An antibody Fv against an OmpR/PhoB-type domain

The surface covered by this antibody was made of helices, the loops beside them and a short stretch of strand, with many arginines scattered among hydrophobic side chains. It belonged to an OmpR/PhoB-type domain-containing protein from a Gammaproteobacteria bacterium. Every structure and binding outcome here came from computation, and none was measured at the bench.

The target's sequence was: MTENAQQCSEWKDVKIDHRSRRVYCCFREIAISPREYRILELLIKNPGKVFSREEIITSVWGKKVHIGSRVIDVYVRRLRKALNSNNSCQFGIRTARSFGYSIDYIK

The starting Fv was: VH: EVQLVESGGGLVQPGGSLRLSCAASGFTSGDYAMHWVRQAPGKGLEWVGWIYPDWGRTNYADSVKGRFTISADTSKNTAYLQMNSLRAEDTAVYYCARNDEELALLNGADYLPHYWGQGTLVTVSS VL: DIQMTQSPSSLSASVGDRVTITCRASQDINSLLAWYQQKPGKAPKLLIYSASSLQSGVPSRFSGSGSGTDFTLTISSLQPEDFATYYCQQYFSPRVTFGQGTKVEIK

Predicted structure:
Amino acid sequence: MTENAQQCSEWKDVKIDHRSRRVYCCFREIAISPREYRILELLIKNPGKVFSREEIITSVWGKKVHIGSRVIDVYVRRLRKALNSNNSCQFGIRTARSFGYSIDYIK
Amino acid sequence: EVQLVESGGGLVQPGGSLRLSCAASGFTSGDYAMHWVRQAPGKGLEWVGWIYPDWGRTNYADSVKGRFTISADTSKNTAYLQMNSLRAEDTAVYYCARNDEELALLNGADYLPHYWGQGTLVTVSS
Amino acid sequence: DIQMTQSPSSLSASVGDRVTITCRASQDINSLLAWYQQKPGKAPKLLIYSASSLQSGVPSRFSGSGSGTDFTLTISSLQPEDFATYYCQQYFSPRVTFGQGTKVEIK
């Protein structure tokens, strides 16, 4: 192996190929933006962990970016739609009201 | 200041090929989306596809998928549209357009064609 | 793909008229909708983004409203330079789509 475990990240029916920057849900490739990709990457590496909006901004945008934390809500809504485009998948981004977002099974 | 200039349009026979260029200037660095949008004579706007050059990902409308390829040369700040197996219905003015990185950051405008070039005409006829 | 349906397809109006154009999305696009103006032989010009945010340099007689699936562009007092074709466009999906256009003509 010329690469370590970070070549791919996989959780349930979601797979990220970090070299090609391709995302698959239920074996179908989905199209997302670079920032949606980075948000998904963060969440899928820590399934079930709740990230605050500020933590997501710091991880994806960087520590010195002055943006409103609610922009994360726009990206999460779009990412949810991309992940849910195939109804056979039973996973999603969960809202932990007042705390932030995580990825887990919908149930 | 911010400019997009298309070139490479012209007359081509059905089944032929043509490559369009979109040269960008006046933009800051960053990963951005470059779109191709076309407009047939007397018709509305039709999105063709986009590329994120630094990220290396593309997306295409179904009407062109498999026939058209979008690529970019980031060192020249230029995107390309390679059109193969051209058909009469591909006759259109082809625009390139680019998102605005700040609006993408602040408002989720990742896929918004914000800045537009002047267009280049492609005519597919015998 | 998300279908965008504009109404009307064309209209005739006089200088000073209030003009309203509607755009309906086939699914919820939040507020990720833009309006463009296009004059013959010219590239489209962005008027409004995020459903209601006026692009820099666009006259204040232009306004947009709506969210979800139903959106409106309003020109409060039509001017001679406003005779053009107007397009709505959603950017919620990575597969961008435009409305069919509304031609605004001199009565």

Numbering runs sequentially along each chain. Antibody residues carry the label VH or VL, and unlabelled residues are the target's. Each step was compared with the working design, the best one up to that point.

We begin in CDR-L1, where incorporating VL L32→D was predicted to reduce affinity. The leucine had packed against V74 and R78, and with aspartate the complex could not be modelled with confidence. A carboxylate near an arginine may sound attractive, but it probably made a poor substitute for a hydrophobic side chain lying against valine.

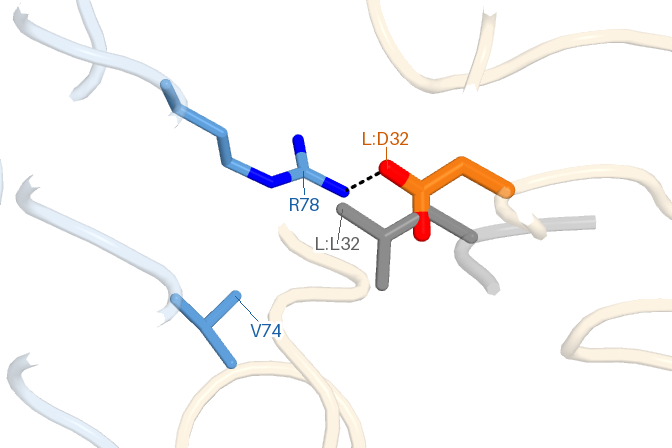
VL L32→D beside V74 and R78, with the old side chain gray, the new one orange and target residues blue, as in all the close-ups. Here and below, any dashes link polar atoms that lie close in one sampled model; a bond that most other predictions lack is treated as absent in the text.

Following VH D110→Q and VL D28→N, the Fv was expected to bind far less tightly. VH D110, in CDR-H3, had formed a salt bridge with R78 while hydrogen-bonding to and packing against S33 and Y75. VL D28 had paired with R77. No reliable pose emerged for the variant. Both mutations removed negative charge facing arginine, a plausible cause, though their shares could not be separated.

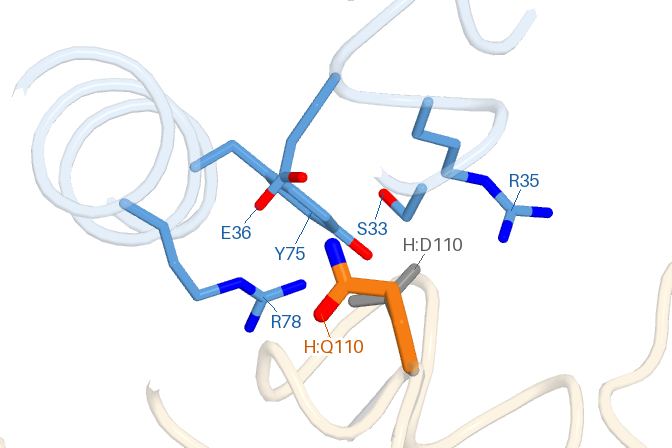
VH D110→Q near S33, R35, E36, Y75 and R78, with the variant laid onto the earlier design's pose.

With VH W55→L and VH L106→W, predicted binding went down sharply. The CDR-H2 tryptophan had spread across R21, P34 and Y37, and the CDR-H3 leucine had rested on I67. The variant's placement was uncertain. Leucine may have covered too little of the first patch, or tryptophan may have crowded the second.

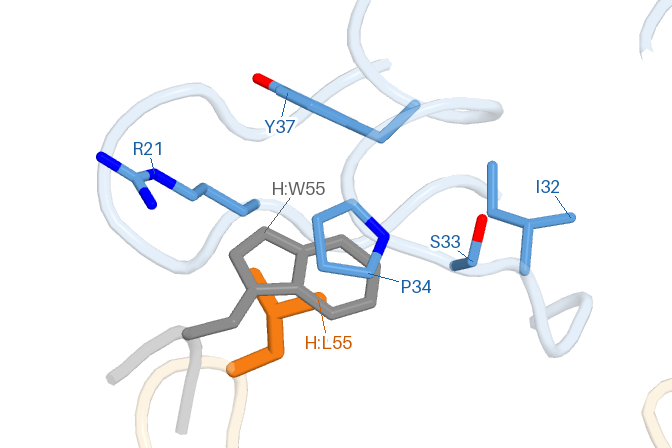
VH W55→L with R21, I32, S33, P34 and Y37.

Incorporating VH D110→Y alone cut predicted affinity severely. There was no trustworthy pose to inspect, but the loss belonged to this position. A bulky, neutral ring presumably could not reproduce the way a small carboxylate engaged S33, Y75 and R78 together.

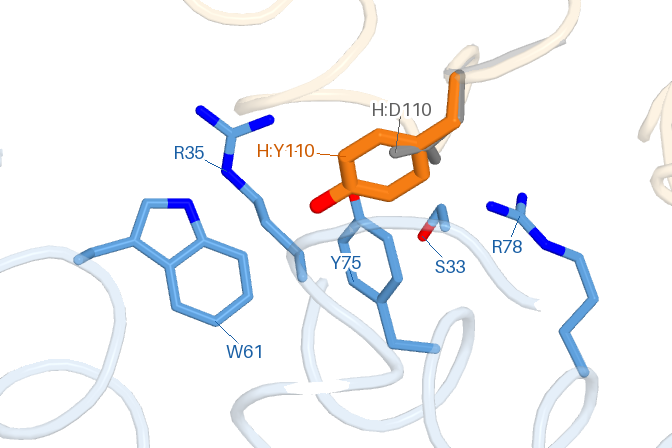
VH D110→Y near S33, R35, W61, Y75 and R78, overlaid on the earlier design's pose.

After VH Y52→R and VL P94→D, the modelled Fv bound much more weakly. The tyrosine in CDR-H2 had lain against P34, and the proline in CDR-L3 against A31. Each mutation put a charge at a nonpolar contact, and the arginine added positive charge near an already basic surface. Either could have been responsible, and no dependable pose was available to decide.

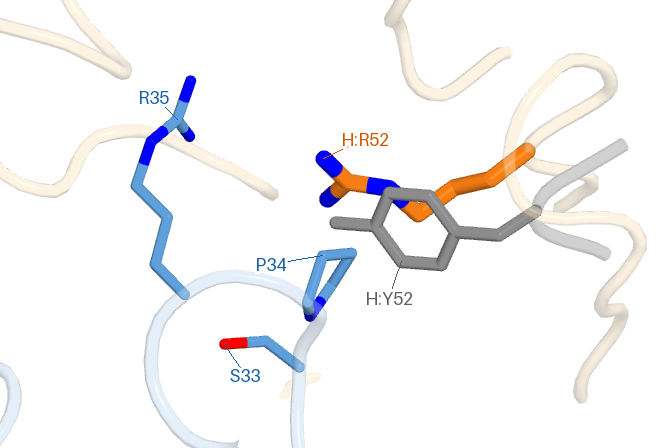
VH Y52→R with S33, P34 and R35.

What happened with VH W55→S and VH D110→Y was that computed binding fell steeply, leaving no convincing pose. Serine offered little to replace the tryptophan's cover of R21, P34 and Y37. However, VH D110→Y had been very damaging by itself, so this step said little about the serine.

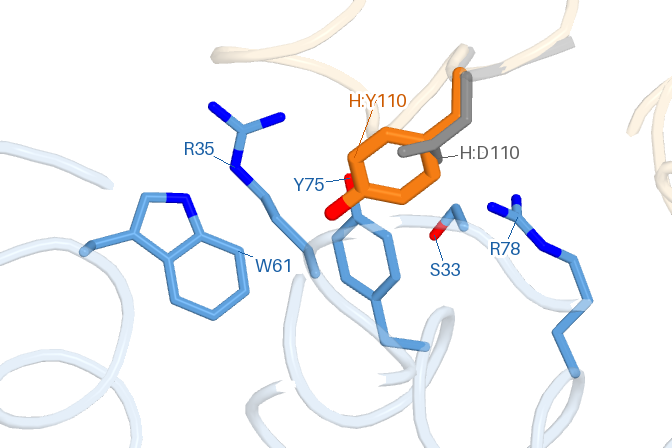
VH D110→Y among S33, R35, W61, Y75 and R78, superimposed on the earlier design's pose.

Incorporating VH D110→V was predicted to reduce affinity greatly, and the complex was again uncertain. Valine is close to aspartate in size, so the tyrosine's bulk was unlikely to be the whole story. Neither replacement could form a salt bridge with R78, and valine's side chain could not hydrogen-bond to S33 or Y75 either.

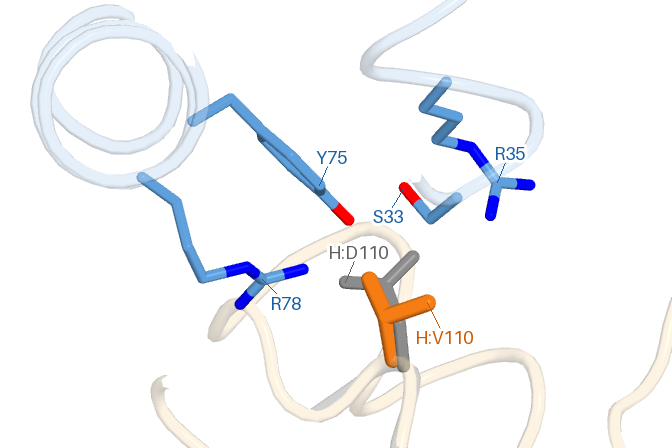
VH D110→V near S33, R35, Y75 and R78, placed on the earlier design's pose.

Following VH Y52→T and VL Y91→K, the Fv was expected to hold the target far less tightly. The first mutation removed the ring that had packed on P34. The second put a positive charge where a CDR-L3 tyrosine had only grazed R78. Lost packing and repulsion were both reasonable explanations, but the model gave no firm pose in which to check them.

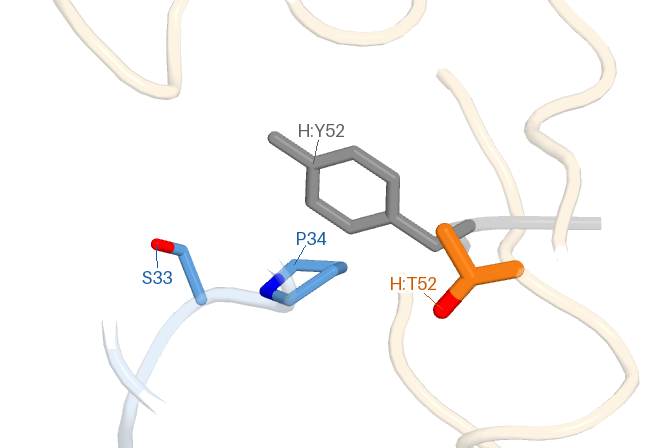
VH Y52→T beside S33 and P34.

With VH Y52→F and VH D110→N, predicted binding dropped a long way. These were conservative mutations: phenylalanine kept the ring that had met P34, and asparagine kept roughly the aspartate's shape and some hydrogen bonding. Even so, the pose was unresolved. Losing the charge opposite R78 would fit every other replacement of VH D110, although the missing tyrosine hydroxyl could also have mattered.

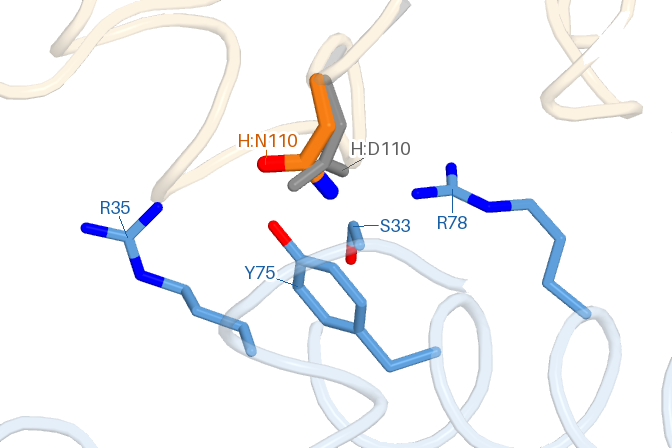
VH D110→N near S33, R35, Y75 and R78, shown on the earlier design's pose.

Incorporating VH R57→T boosted predicted affinity. This CDR-H2 arginine had made a salt bridge with E29, but had also pressed against the like-charged R22. Threonine gave up both and packed on A31. Elsewhere, VH W50 gained packing on I32, VH W55 on R38 and VH Y111 on E36, while VH L106 lost its packing on I67 and VL P94 on A31. Relieving the repulsion apparently outweighed the salt bridge, and this became the working design.

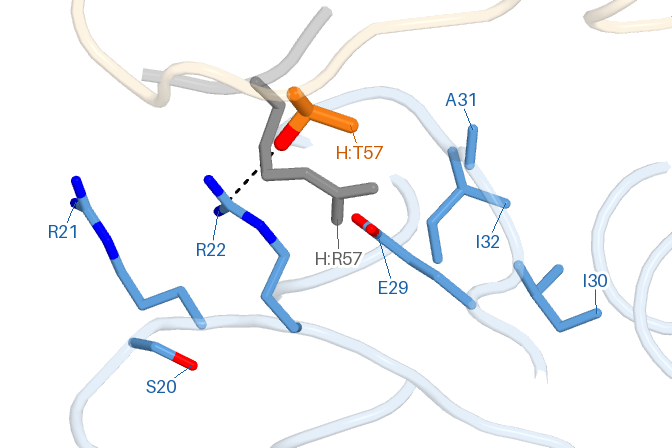
VH R57→T with S20, R21, R22, E29, I30, A31 and I32.

Following VH Y111→A, the Fv was predicted to bind far less tightly, with no credible pose. This CDR-H3 tyrosine had hydrogen-bonded to E36 and the backbone of S33, and packed against S33, E36 and R78. A methyl group could supply neither its reach nor its polar tip.

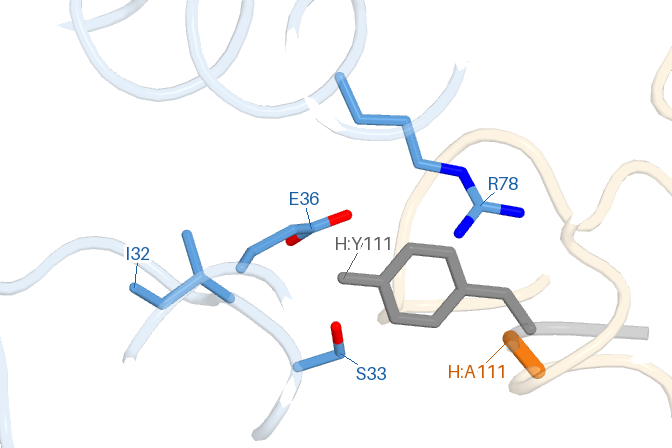
VH Y111→A with I32, S33, E36 and R78.

What happened with VH Y111→M and VL F92→W was a large fall in computed binding. Methionine kept only the packing on S33, without the hydrogen bonds. In CDR-L3, tryptophan matched the phenylalanine, packing on R77, R78 and K81 and keeping a backbone hydrogen bond to R78. Other contacts shifted: VH D31 traded P34 for a salt bridge with R35, VH W50 moved from A31 and I32 to P34, and VL P94 met I32. Given the alanine result, the missing tyrosine was the likelier cause, though the tryptophan was never tested alone.

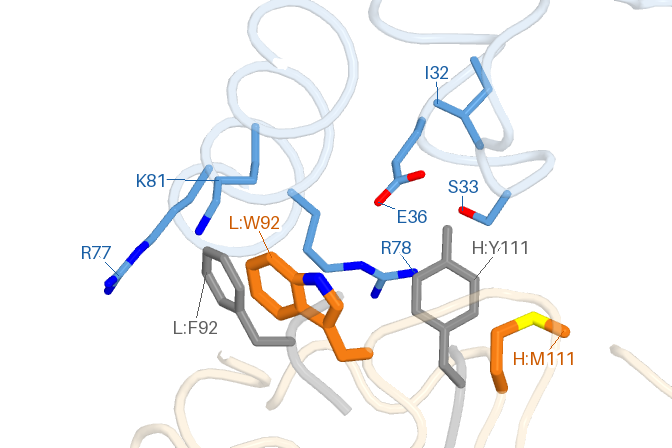
VL F92→W and VH Y111→M with I32, S33, E36, R77, R78 and K81.

Incorporating VH N107→H and VL N30→S raised predicted affinity. The CDR-H3 position had no stable contact with the target before or after, and the CDR-L1 position only brushed V74 and R77 in either form. Nearby, VL L32 regained packing on V74. These contacts did not really explain the gain or assign it to either mutation. Both entered the working design.

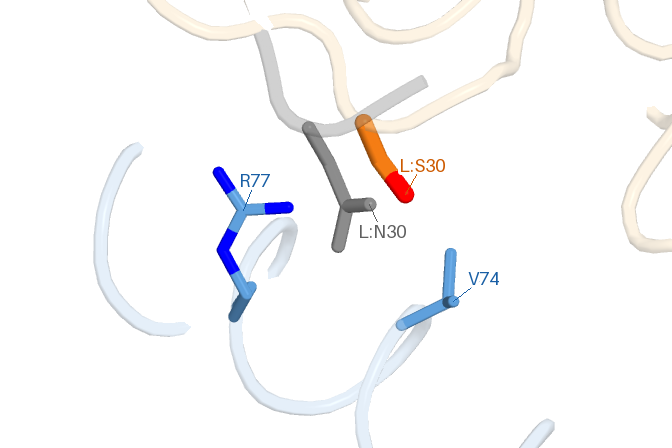
VL N30→S beside V74 and R77.

Following VH N99→E and VH A104→V, both in CDR-H3, the Fv was expected to bind more tightly. The asparagine had made no lasting contact, whereas glutamate formed a salt bridge with R35. The alanine's backbone hydrogen bond to Y75 gave way to valine packing on R35. That arginine also gained packing from VH Y32 and a backbone hydrogen bond from VH D31, which left P34. Meanwhile VH L105 moved from W61 to I67. Surrounding R35 with both opposite charge and nonpolar surface probably helped, and the pair was carried forward with the credit undivided.

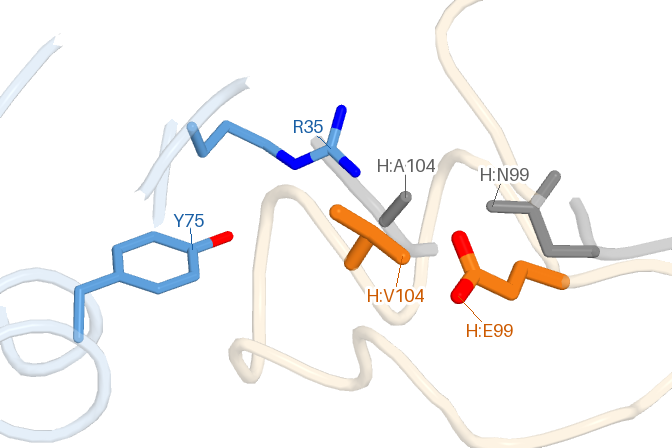
VH A104→V and VH N99→E with R35 and Y75.

With VH M34→V and VL R95→T, predicted binding stayed about where it was. Neither position, in CDR-H1 and CDR-L3 respectively, engaged the target consistently before or after. A new backbone hydrogen bond between VH D54 and R21 brought no clear benefit, and the working design was unchanged.

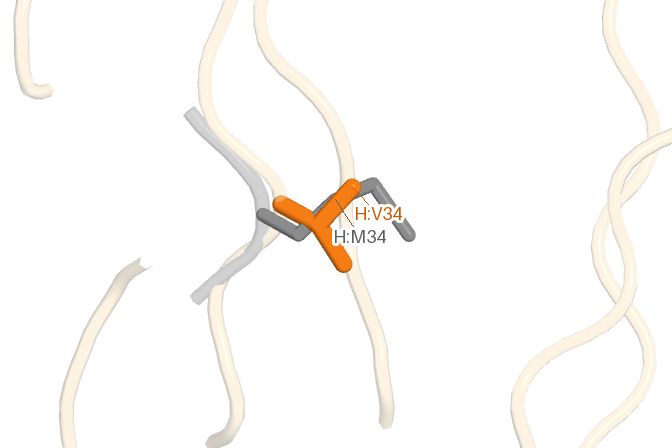
VH M34→V, with no target residue close enough to be drawn.

Incorporating VH L106→S left predicted affinity essentially unaltered. By then the leucine only skimmed H66, I67, G68 and V71, and serine skimmed just V71. The neighbouring VH L105 lost its main-chain hydrogen bond with G68. This edge of the interface seemed to tolerate a smaller, polar side chain, but the mutation was not kept.

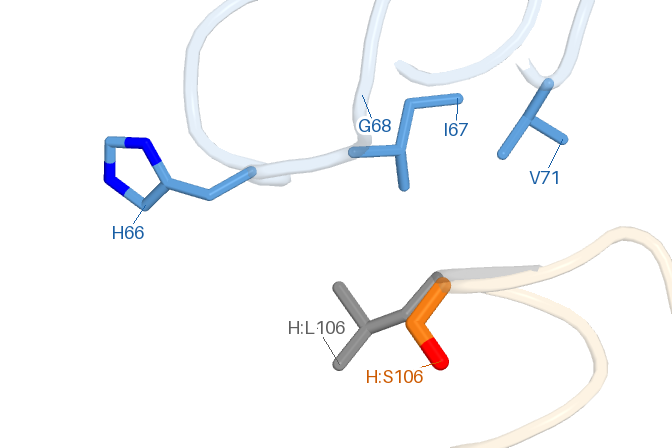
VH L106→S with H66, I67, G68 and V71.

The best design overall therefore carried VH R57→T, N99→E, A104→V and N107→H, together with VL N30→S. It was predicted to bind far better than the start, with a confidently modelled interface.

Its sequence was: VH: EVQLVESGGGLVQPGGSLRLSCAASGFTSGDYAMHWVRQAPGKGLEWVGWIYPDWGTTNYADSVKGRFTISADTSKNTAYLQMNSLRAEDTAVYYCAREDEELVLLHGADYLPHYWGQGTLVTVSS VL: DIQMTQSPSSLSASVGDRVTITCRASQDISSLLAWYQQKPGKAPKLLIYSASSLQSGVPSRFSGSGSGTDFTLTISSLQPEDFATYYCQQYFSPRVTFGQGTKVEIK

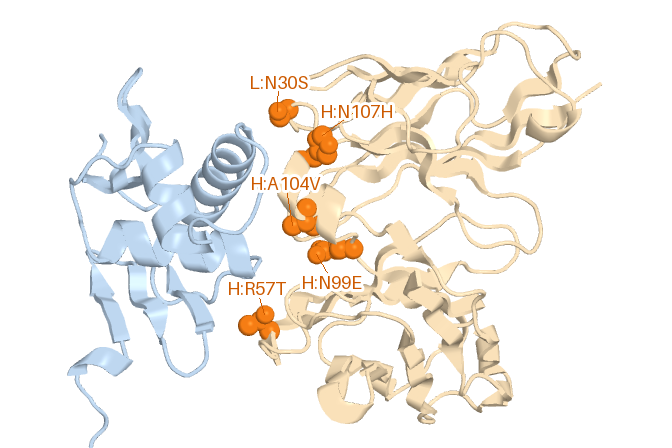
The whole final complex, with the target pale blue, the binder pale orange and the side chains that differ from the start as orange spheres.

So what did this target want? Above all, the predictions favored aspartate at VH 110, which in the final model bridged R35 and R78 and hydrogen-bonded to S33 and Y75, and tyrosine at VH 111, with its ring and hydrogen bonds at S33 and E36. They also favored glutamate at VH 99 together with valine at VH 104 around R35, a small neutral residue at VH 57, and hydrophobic leucine at VL 32 against V74. The aromatics VH Y52 and VH W55 covered the patch around P34, and VL F92 lay along R77, R78 and K81, although these were only changed in pairs.

The things to avoid, on these predictions, were neutralizing VH D110, stripping VH Y111 of its ring and hydroxyl, and keeping a positive charge next to R22. Acidic side chains suited this basic surface where they could pair with an arginine, but an aspartate that displaced hydrophobic packing on V74 was disfavored.